Researcher: How does a nanobody grip a site where acidic and basic side chains mingle with tryptophans and prolines, much of it on loops? The target is a glycerophosphoryl diester phosphodiesterase from Jiangellaceae.

Target sequence: MTLTGGPPVLFAHRGAMAREPENTLPSFELALRLGATGLESDAWVSADGVVVLDHDGVVGPRFRRRPISAVPRAELPAHVPSLEELYAACGTDFELSLDVKDPAAFGPVVSVVRAAGVPPRTWLCHPSLSVVSRWREEAGDVRLVDSTRVSRLQDGVRGRARTLAARGIDAVNFHWQDWTPIYVDLFHEAGVHAFGWDAQTPKVLDRLLATGVDAVYGNHVDRLVAAAARLN

Starting nanobody: EVQLVESGGGVVQPGRSLRLSCAASGFTIKDFAMSWVRQAPGKGLEWIGDIFIGGGTQYNPSLKSLVTISRDDSTNTLYLQMNSLRAEDTAIYYCAKVEDPKSGKYDLWGKGTLVTVSS

Backbone model:
Amino acid sequence: MTLTGGPPVLFAHRGAMAREPENTLPSFELALRLGATGLESDAWVSADGVVVLDHDGVVGPRFRRRPISAVPRAELPAHVPSLEELYAACGTDFELSLDVKDPAAFGPVVSVVRAAGVPPRTWLCHPSLSVVSRWREEAGDVRLVDSTRVSRLQDGVRGRARTLAARGIDAVNFHWQDWTPIYVDLFHEAGVHAFGWDAQTPKVLDRLLATGVDAVYGNHVDRLVAAAARLN
Amino acid sequence: EVQLVESGGGVVQPGRSLRLSCAASGFTIKDFAMSWVRQAPGKGLEWIGDIFIGGGTQYNPSLKSLVTISRDDSTNTLYLQMNSLRAEDTAIYYCAKVEDPKSGKYDLWGKGTLVTVSS
């Protein structure tokens, strides 16, 4: 059972990337039409302060790639959407999971999300507990996610559940192989959401959802939706 | 050509310190998360630690007090400082460019540099 008792969130990894180019408005629009209840992307900030969505955070031809942070929005490739353009095209009736790899993007992301009126539906992820902990002071109602692996936990699973709860970090995000029903229960007892990533096949999805995780990430929106239907 | 080249390995006595280097070409190292990983003889890969965009670091709990990862942007070079070396630290040491922090996948690896800790 999920922490809230509701259905798990179905995060479309980079949109409907099995069908449309990843991290594009068509991919995000298609993912929602196919029944995804969440979208996943990576957030960067341009030289002139615009939040954009892209996996690698660099643009340009091979051997001459530039970081997005060095390029004004108007000079970025046309297929790279801004976060504002995502909301304009797709509305706001979905959960959004963003990896914030460039620390300079955090403030701008929070600003766009607040302006769109969706802080409690926005989940900001980083692999460093110390980074996510520092975000708490400035995130307000925006949700925070510790993205890691069980093998990387210095304090063990139970210790991490207590630490996340104490620091007001809203979720932990593990590779699907790390999840068991016992681990999900430990985080839920602490009031922390449990998310599972890299769930690509029907068998993996069925196993992951049966643990009681609150969200799953995958490339194949049709498989996510079918697995969620089978769970009930 | 896009590549990573490790150096600074060799034979070192127990208890000593050693600094490994990883020179990057064909891309700007500070624009990505980077990792050090090692492989002891007959063992699997062991993650040592990461340095993130912006300079923050994270380490394998078993190695936390023994290693430091740093970066020199002017020379496009990643470093691994290792202290109080022991025989169990004998391994091939790799630097790697992180592709996806969720998966722990690396899309570019160096060839490695061998460190042998031997009395």

Modeller: It has to cover nonpolar surface while compensating polar groups for the water they lose. Every structure and binding effect here is computed rather than measured. Numbering is sequential along each chain, with no antibody scheme, and each replacement is made on the incumbent, the best design so far.

Researcher: Does D50W, in CDR2, weaken or strengthen the association?

Modeller: It is predicted to weaken it greatly. The binder's D50 forms a salt bridge with the target's R152, and with tryptophan there is no reliable binding pose. Losing the charge and adding bulk may both contribute. The starting design remains the incumbent.

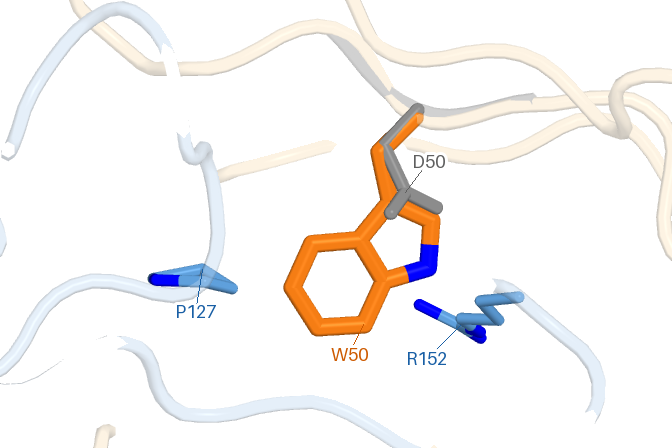
D50W laid onto the earlier design's pose near target P127 and R152, with the old side chain gray, the new one orange and target residues blue. In every panel, a dashed line is a polar contact in that particular model; only those that persist from model to model count as bonds in the text.

Researcher: Is F32W, in CDR1, worth pursuing?

Modeller: No, it is predicted to bind worse, so F32 stays. Tryptophan keeps phenylalanine's contact with target V58 and also reaches target D56. However, binder I53 loses target D102, and binder Q58 loses its hydrogen bond to the backbone of target P127. The larger ring may nudge CDR2 out of place.

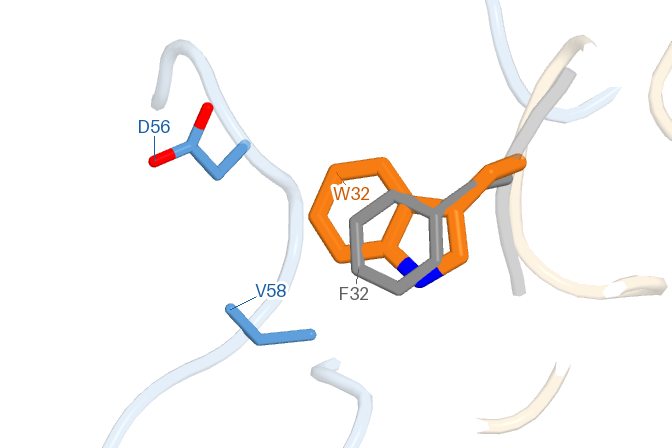
F32W beside target D56 and V58.

Researcher: Summarise the binding consequence of S103N, in CDR3.

Modeller: Sharply reduced predicted binding, so S103 stays. Serine lies against target W197, whereas the asparagine design cannot be placed with confidence. An amide may be costly to strip of water there, but no contacts are available to confirm that.

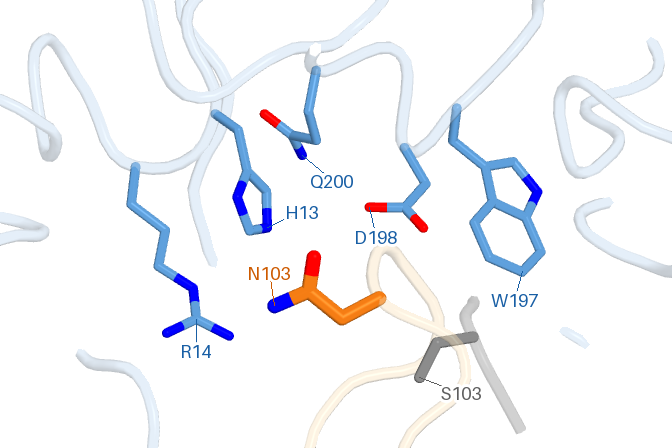
S103N with target H13, R14, W197, D198 and Q200.

Researcher: Is Q58E, in CDR2, bad news for binding?

Modeller: No, predicted binding improves, and this becomes the incumbent. Glutamine hydrogen bonds to the backbone of target P127; glutamate instead rests against target S128 and bonds to the backbone of L129, presumably accepting from its NH. Elsewhere, binder K64 gains target Q154 while binder P101 loses target K101, so the benefit may not be purely local.

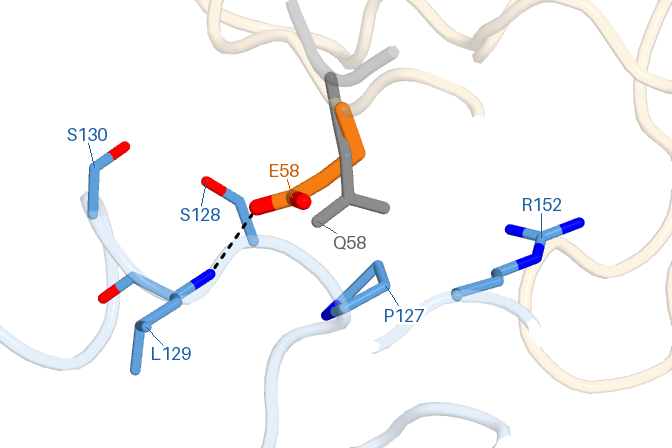
Q58E with target P127, S128, L129, S130 and R152.

Researcher: Does K105P, in CDR3, weaken or strengthen the association?

Modeller: It weakens it severely in the prediction, and K105 is kept. The lysine has no lasting contact with the target, yet proline leaves no dependable pose. Proline restricts the backbone and removes its NH, so it may distort the loop that presents the neighbouring contact residues.

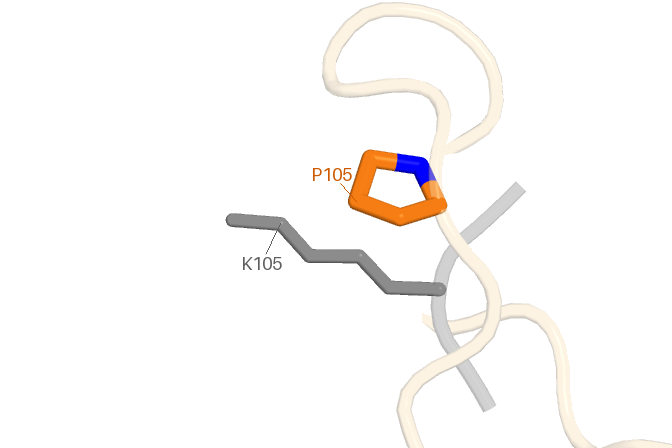
K105P, with no target residue close enough to be drawn.

Researcher: Is G56D, in CDR2, worth pursuing?

Modeller: Yes, it is predicted to bind better, and it joins Q58E in the incumbent. Glycine makes no persistent contact. Aspartate hydrogen bonds to target S130, touches V131 and forms a salt bridge with R134, all on a target helix. Pairing a carboxylate with that hydroxyl and positive charge probably outweighs the loss of binder K64's contact with target Q154.

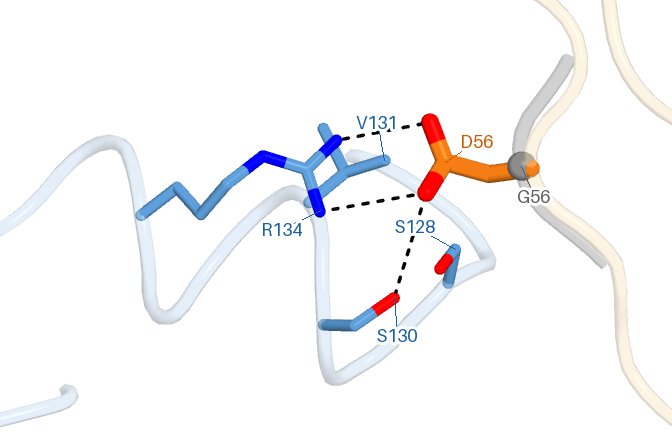
G56D with target S128, S130, V131 and R134.

Researcher: What is the binding consequence of I53M, in CDR2?

Modeller: Essentially unaltered predicted binding, so I53 stays. Isoleucine sits against target W44, D102 and P103; methionine trades P103 for target K101. Binder K64 regains target Q154, and binder D31 loses target P67. A flexible nonpolar chain seems to serve about as well as the branched one.

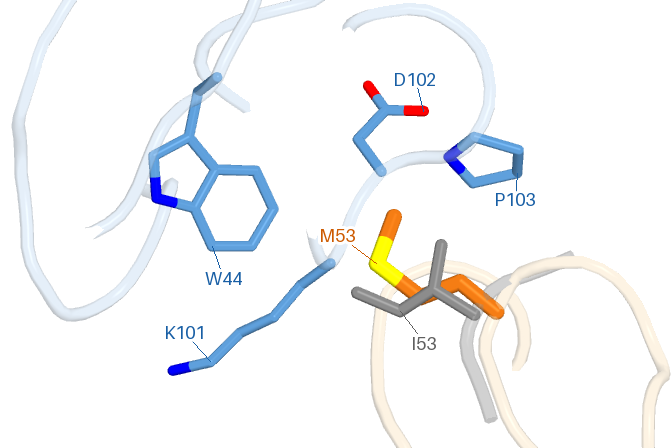
I53M among target W44, K101, D102 and P103.

Researcher: Is D31S, in CDR1, bad news?

Modeller: It is neither good nor bad for predicted binding, and D31 is retained. Aspartate rests on target P67, which serine only grazes. That suggests a close contact here contributes little.

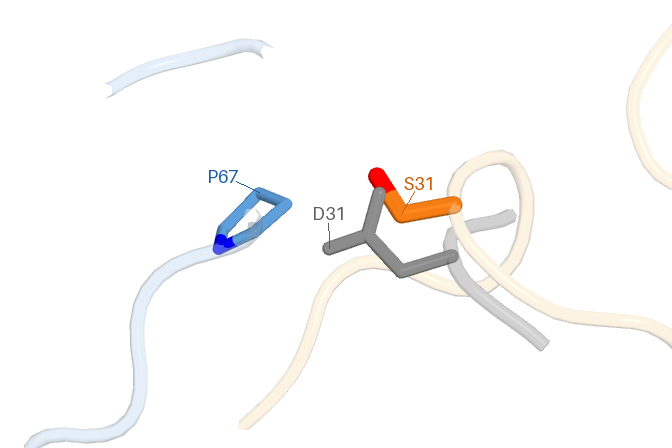
D31S next to target P67.

Researcher: Does E58F, in CDR2, weaken or strengthen the association?

Modeller: The modelled association is far weaker, so E58 stays. Glutamate touches target S128 and hydrogen bonds to the L129 backbone, while the phenylalanine design finds no convincing pose. Its ring cannot make that bond and may be too bulky for the spot.

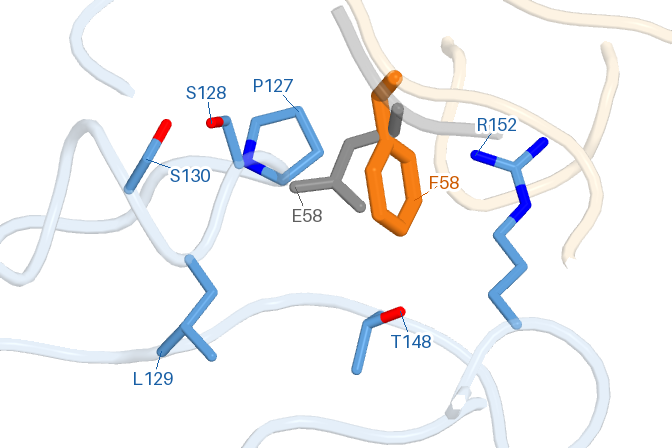
E58F with target P127, S128, L129, S130, T148 and R152.

Researcher: Is E58N worth pursuing?

Modeller: Not for binding, which is predicted to be about the same, so the incumbent stands. Asparagine swaps glutamate's contacts with target S128 and L129 for a hydrogen bond to the P127 backbone, and binder K64 picks up target Q154. Negative charge therefore seems dispensable in this background. The original glutamine also bonds to P127, so the contacts don't explain why only asparagine matches glutamate.

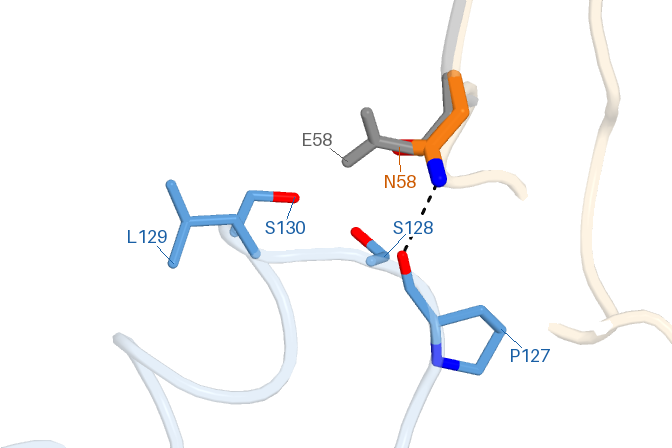
E58N alongside target P127, S128, L129 and S130.

Researcher: Summarise what I53Y, in CDR2, does to binding.

Modeller: Greatly reduced binding is predicted, and I53 stays. Like methionine, tyrosine keeps target W44 and D102 and exchanges P103 for K101. Here, though, hydrogen bonds disappear between binder D56 and target S130, and between the backbone of binder Y59 and target Q154. The rigid ring may displace the rest of CDR2 where methionine can bend.

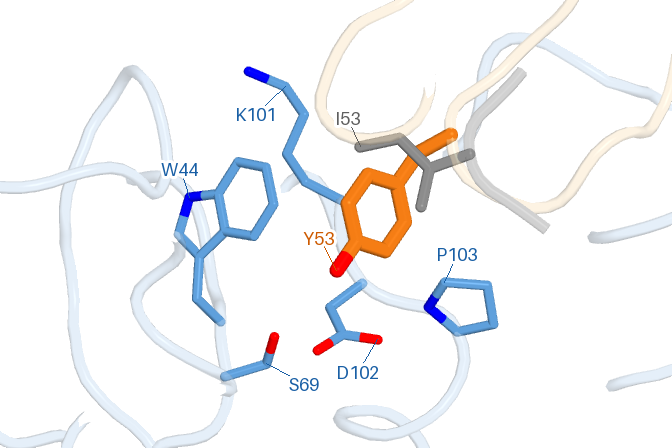
I53Y with target W44, S69, K101, D102 and P103.

Researcher: Is K102I, in CDR3, bad news for binding?

Modeller: No, it is good news in the prediction, and it is carried into the incumbent. Lysine forms salt bridges with target E40 and D99 and touches W197. Isoleucine gives up the bridges but nestles among target P127, T148, R149, R152 and W197. Burying a charge costs hydration, so a nonpolar group fitted against rings and the carbon portions of polar residues may be the better bargain.

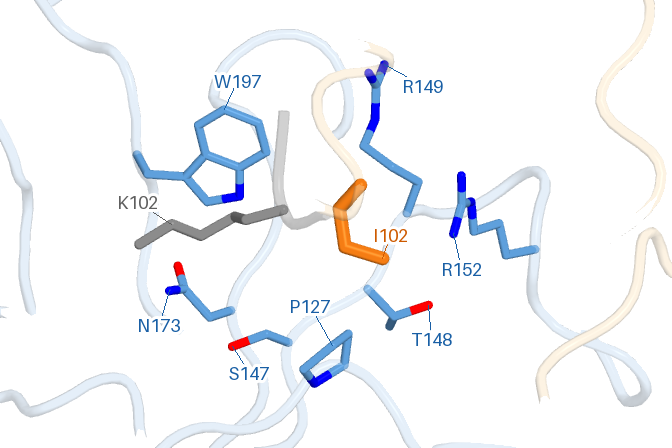
K102I among target P127, T148, R149, R152 and W197.

Researcher: Does E58H, in CDR2, weaken or strengthen the association?

Modeller: It is expected to weaken it greatly, so E58 remains. Histidine loses glutamate's hold on target S128 and L129 and only brushes P127 and R152. The backbone bond from binder Y59 to target Q154 also goes. Binder D56, E99 and P101 gain contacts with target S128, H55 and R152 respectively, without making up the loss. Together with phenylalanine, this suggests that rings fit poorly here.

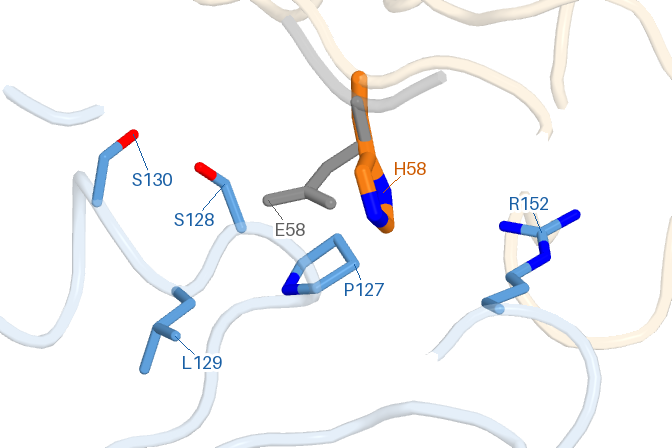
E58H near target P127, S128, L129, S130 and R152.

Researcher: Is D31L, in CDR1, worth pursuing?

Modeller: No, computed binding is worse, and D31 stays. Leucine touches target P67 as aspartate does, and the backbone of binder P101 gains a hydrogen bond to target R152, so the contacts don't account for the decline. Since serine is tolerated, the position may prefer something small and polar.

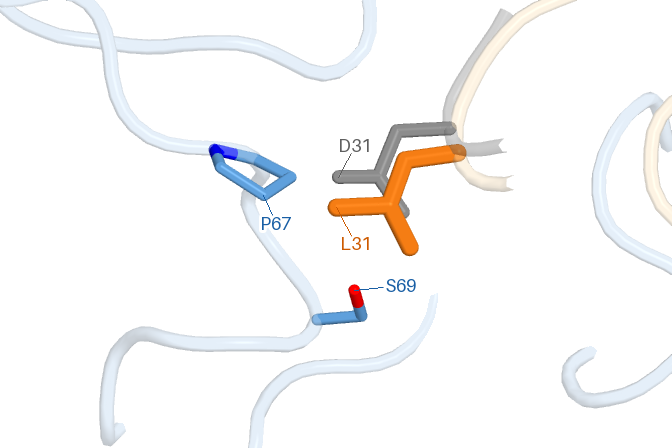
D31L beside target P67 and S69.

Researcher: What is the binding consequence of I53P, in CDR2?

Modeller: Reduced predicted binding, so the incumbent holds. Of isoleucine's target partners, W44, D102 and P103, proline keeps only P103. Binder D31 also loses target P67, although the backbone of binder P101 gains a bond to target R152. Proline probably lacks the reach to cover W44 and may reshape the loop.

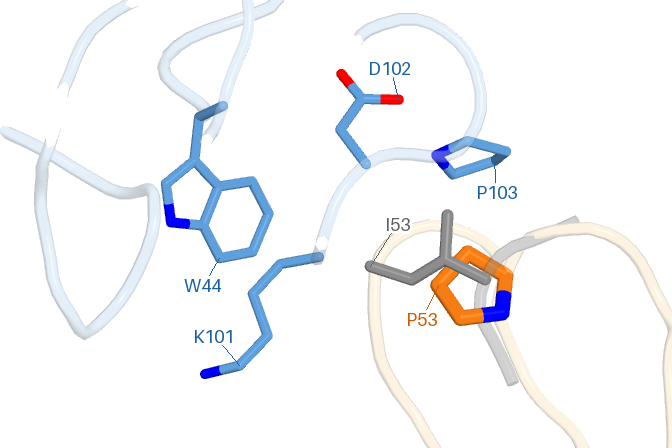
I53P with target W44, K101, D102 and P103.

Researcher: Is S103L, in CDR3, bad news?

Modeller: No, predicted binding hardly changes, and S103 is kept. Leucine preserves serine's contact with target W197 and adds H175. Binder P101 gains the backbone bond to target R152, while binder I102 loses target P127, so the changes may cancel. Leucine's fit suggests that size alone does not explain the asparagine result, though that design has lysine next door.

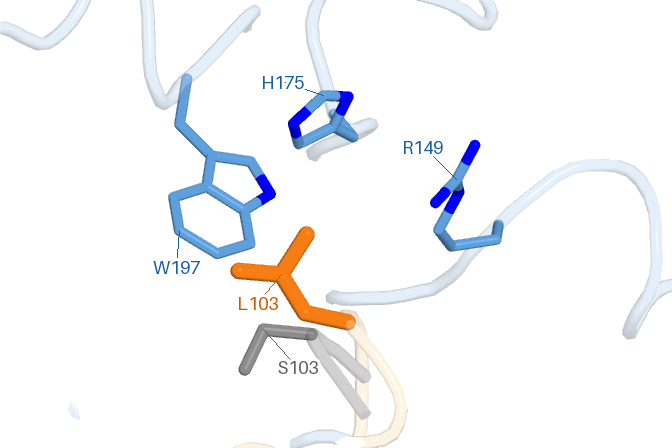
S103L near target R149, H175 and W197.

Researcher: Which design is best overall?

Modeller: The one carrying Q58E, G56D and K102I. It is predicted to bind far better than the start, and its interface is modelled with confidence.

Its sequence: EVQLVESGGGVVQPGRSLRLSCAASGFTIKDFAMSWVRQAPGKGLEWIGDIFIGGDTEYNPSLKSLVTISRDDSTNTLYLQMNSLRAEDTAIYYCAKVEDPISGKYDLWGKGTLVTVSS

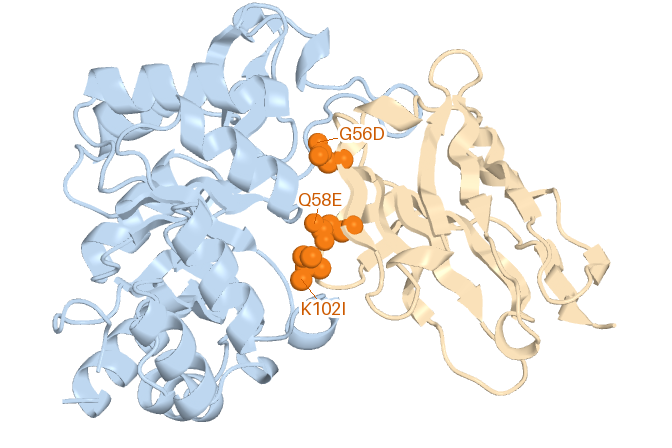
The whole final complex, with the target pale blue, the binder pale orange and the side chains changed by G56D, Q58E and K102I as orange spheres.

Researcher: What does this target want from a binder?

Modeller: The predictions favor acidic side chains facing its positive charges: binder D50 with target R152, binder D56 with target R134, and binder D100 with target K101, though that last pairing is not probed by any replacement. At binder position 58 they favor a polar side chain without a ring, glutamate or asparagine, that can hydrogen bond to the target's backbone.

For packing, they favor isoleucine or methionine at binder position 53 against target W44, isoleucine over lysine at 102 beside target P127 and W197, and phenylalanine over tryptophan at 32 against target V58. Binder F52 also covers target H126 to S128, and binder W47 lies against target R152. Binder position 31 accepts aspartate or serine, and 103 accepts serine or leucine.

In the binder, the predictions disfavor aromatic rings at 50, 53 and 58, proline at 53 and 105, asparagine at 103 and leucine at 31. They also favor judging a replacement by the whole interface, since a side chain can gain a contact while other residues lose theirs.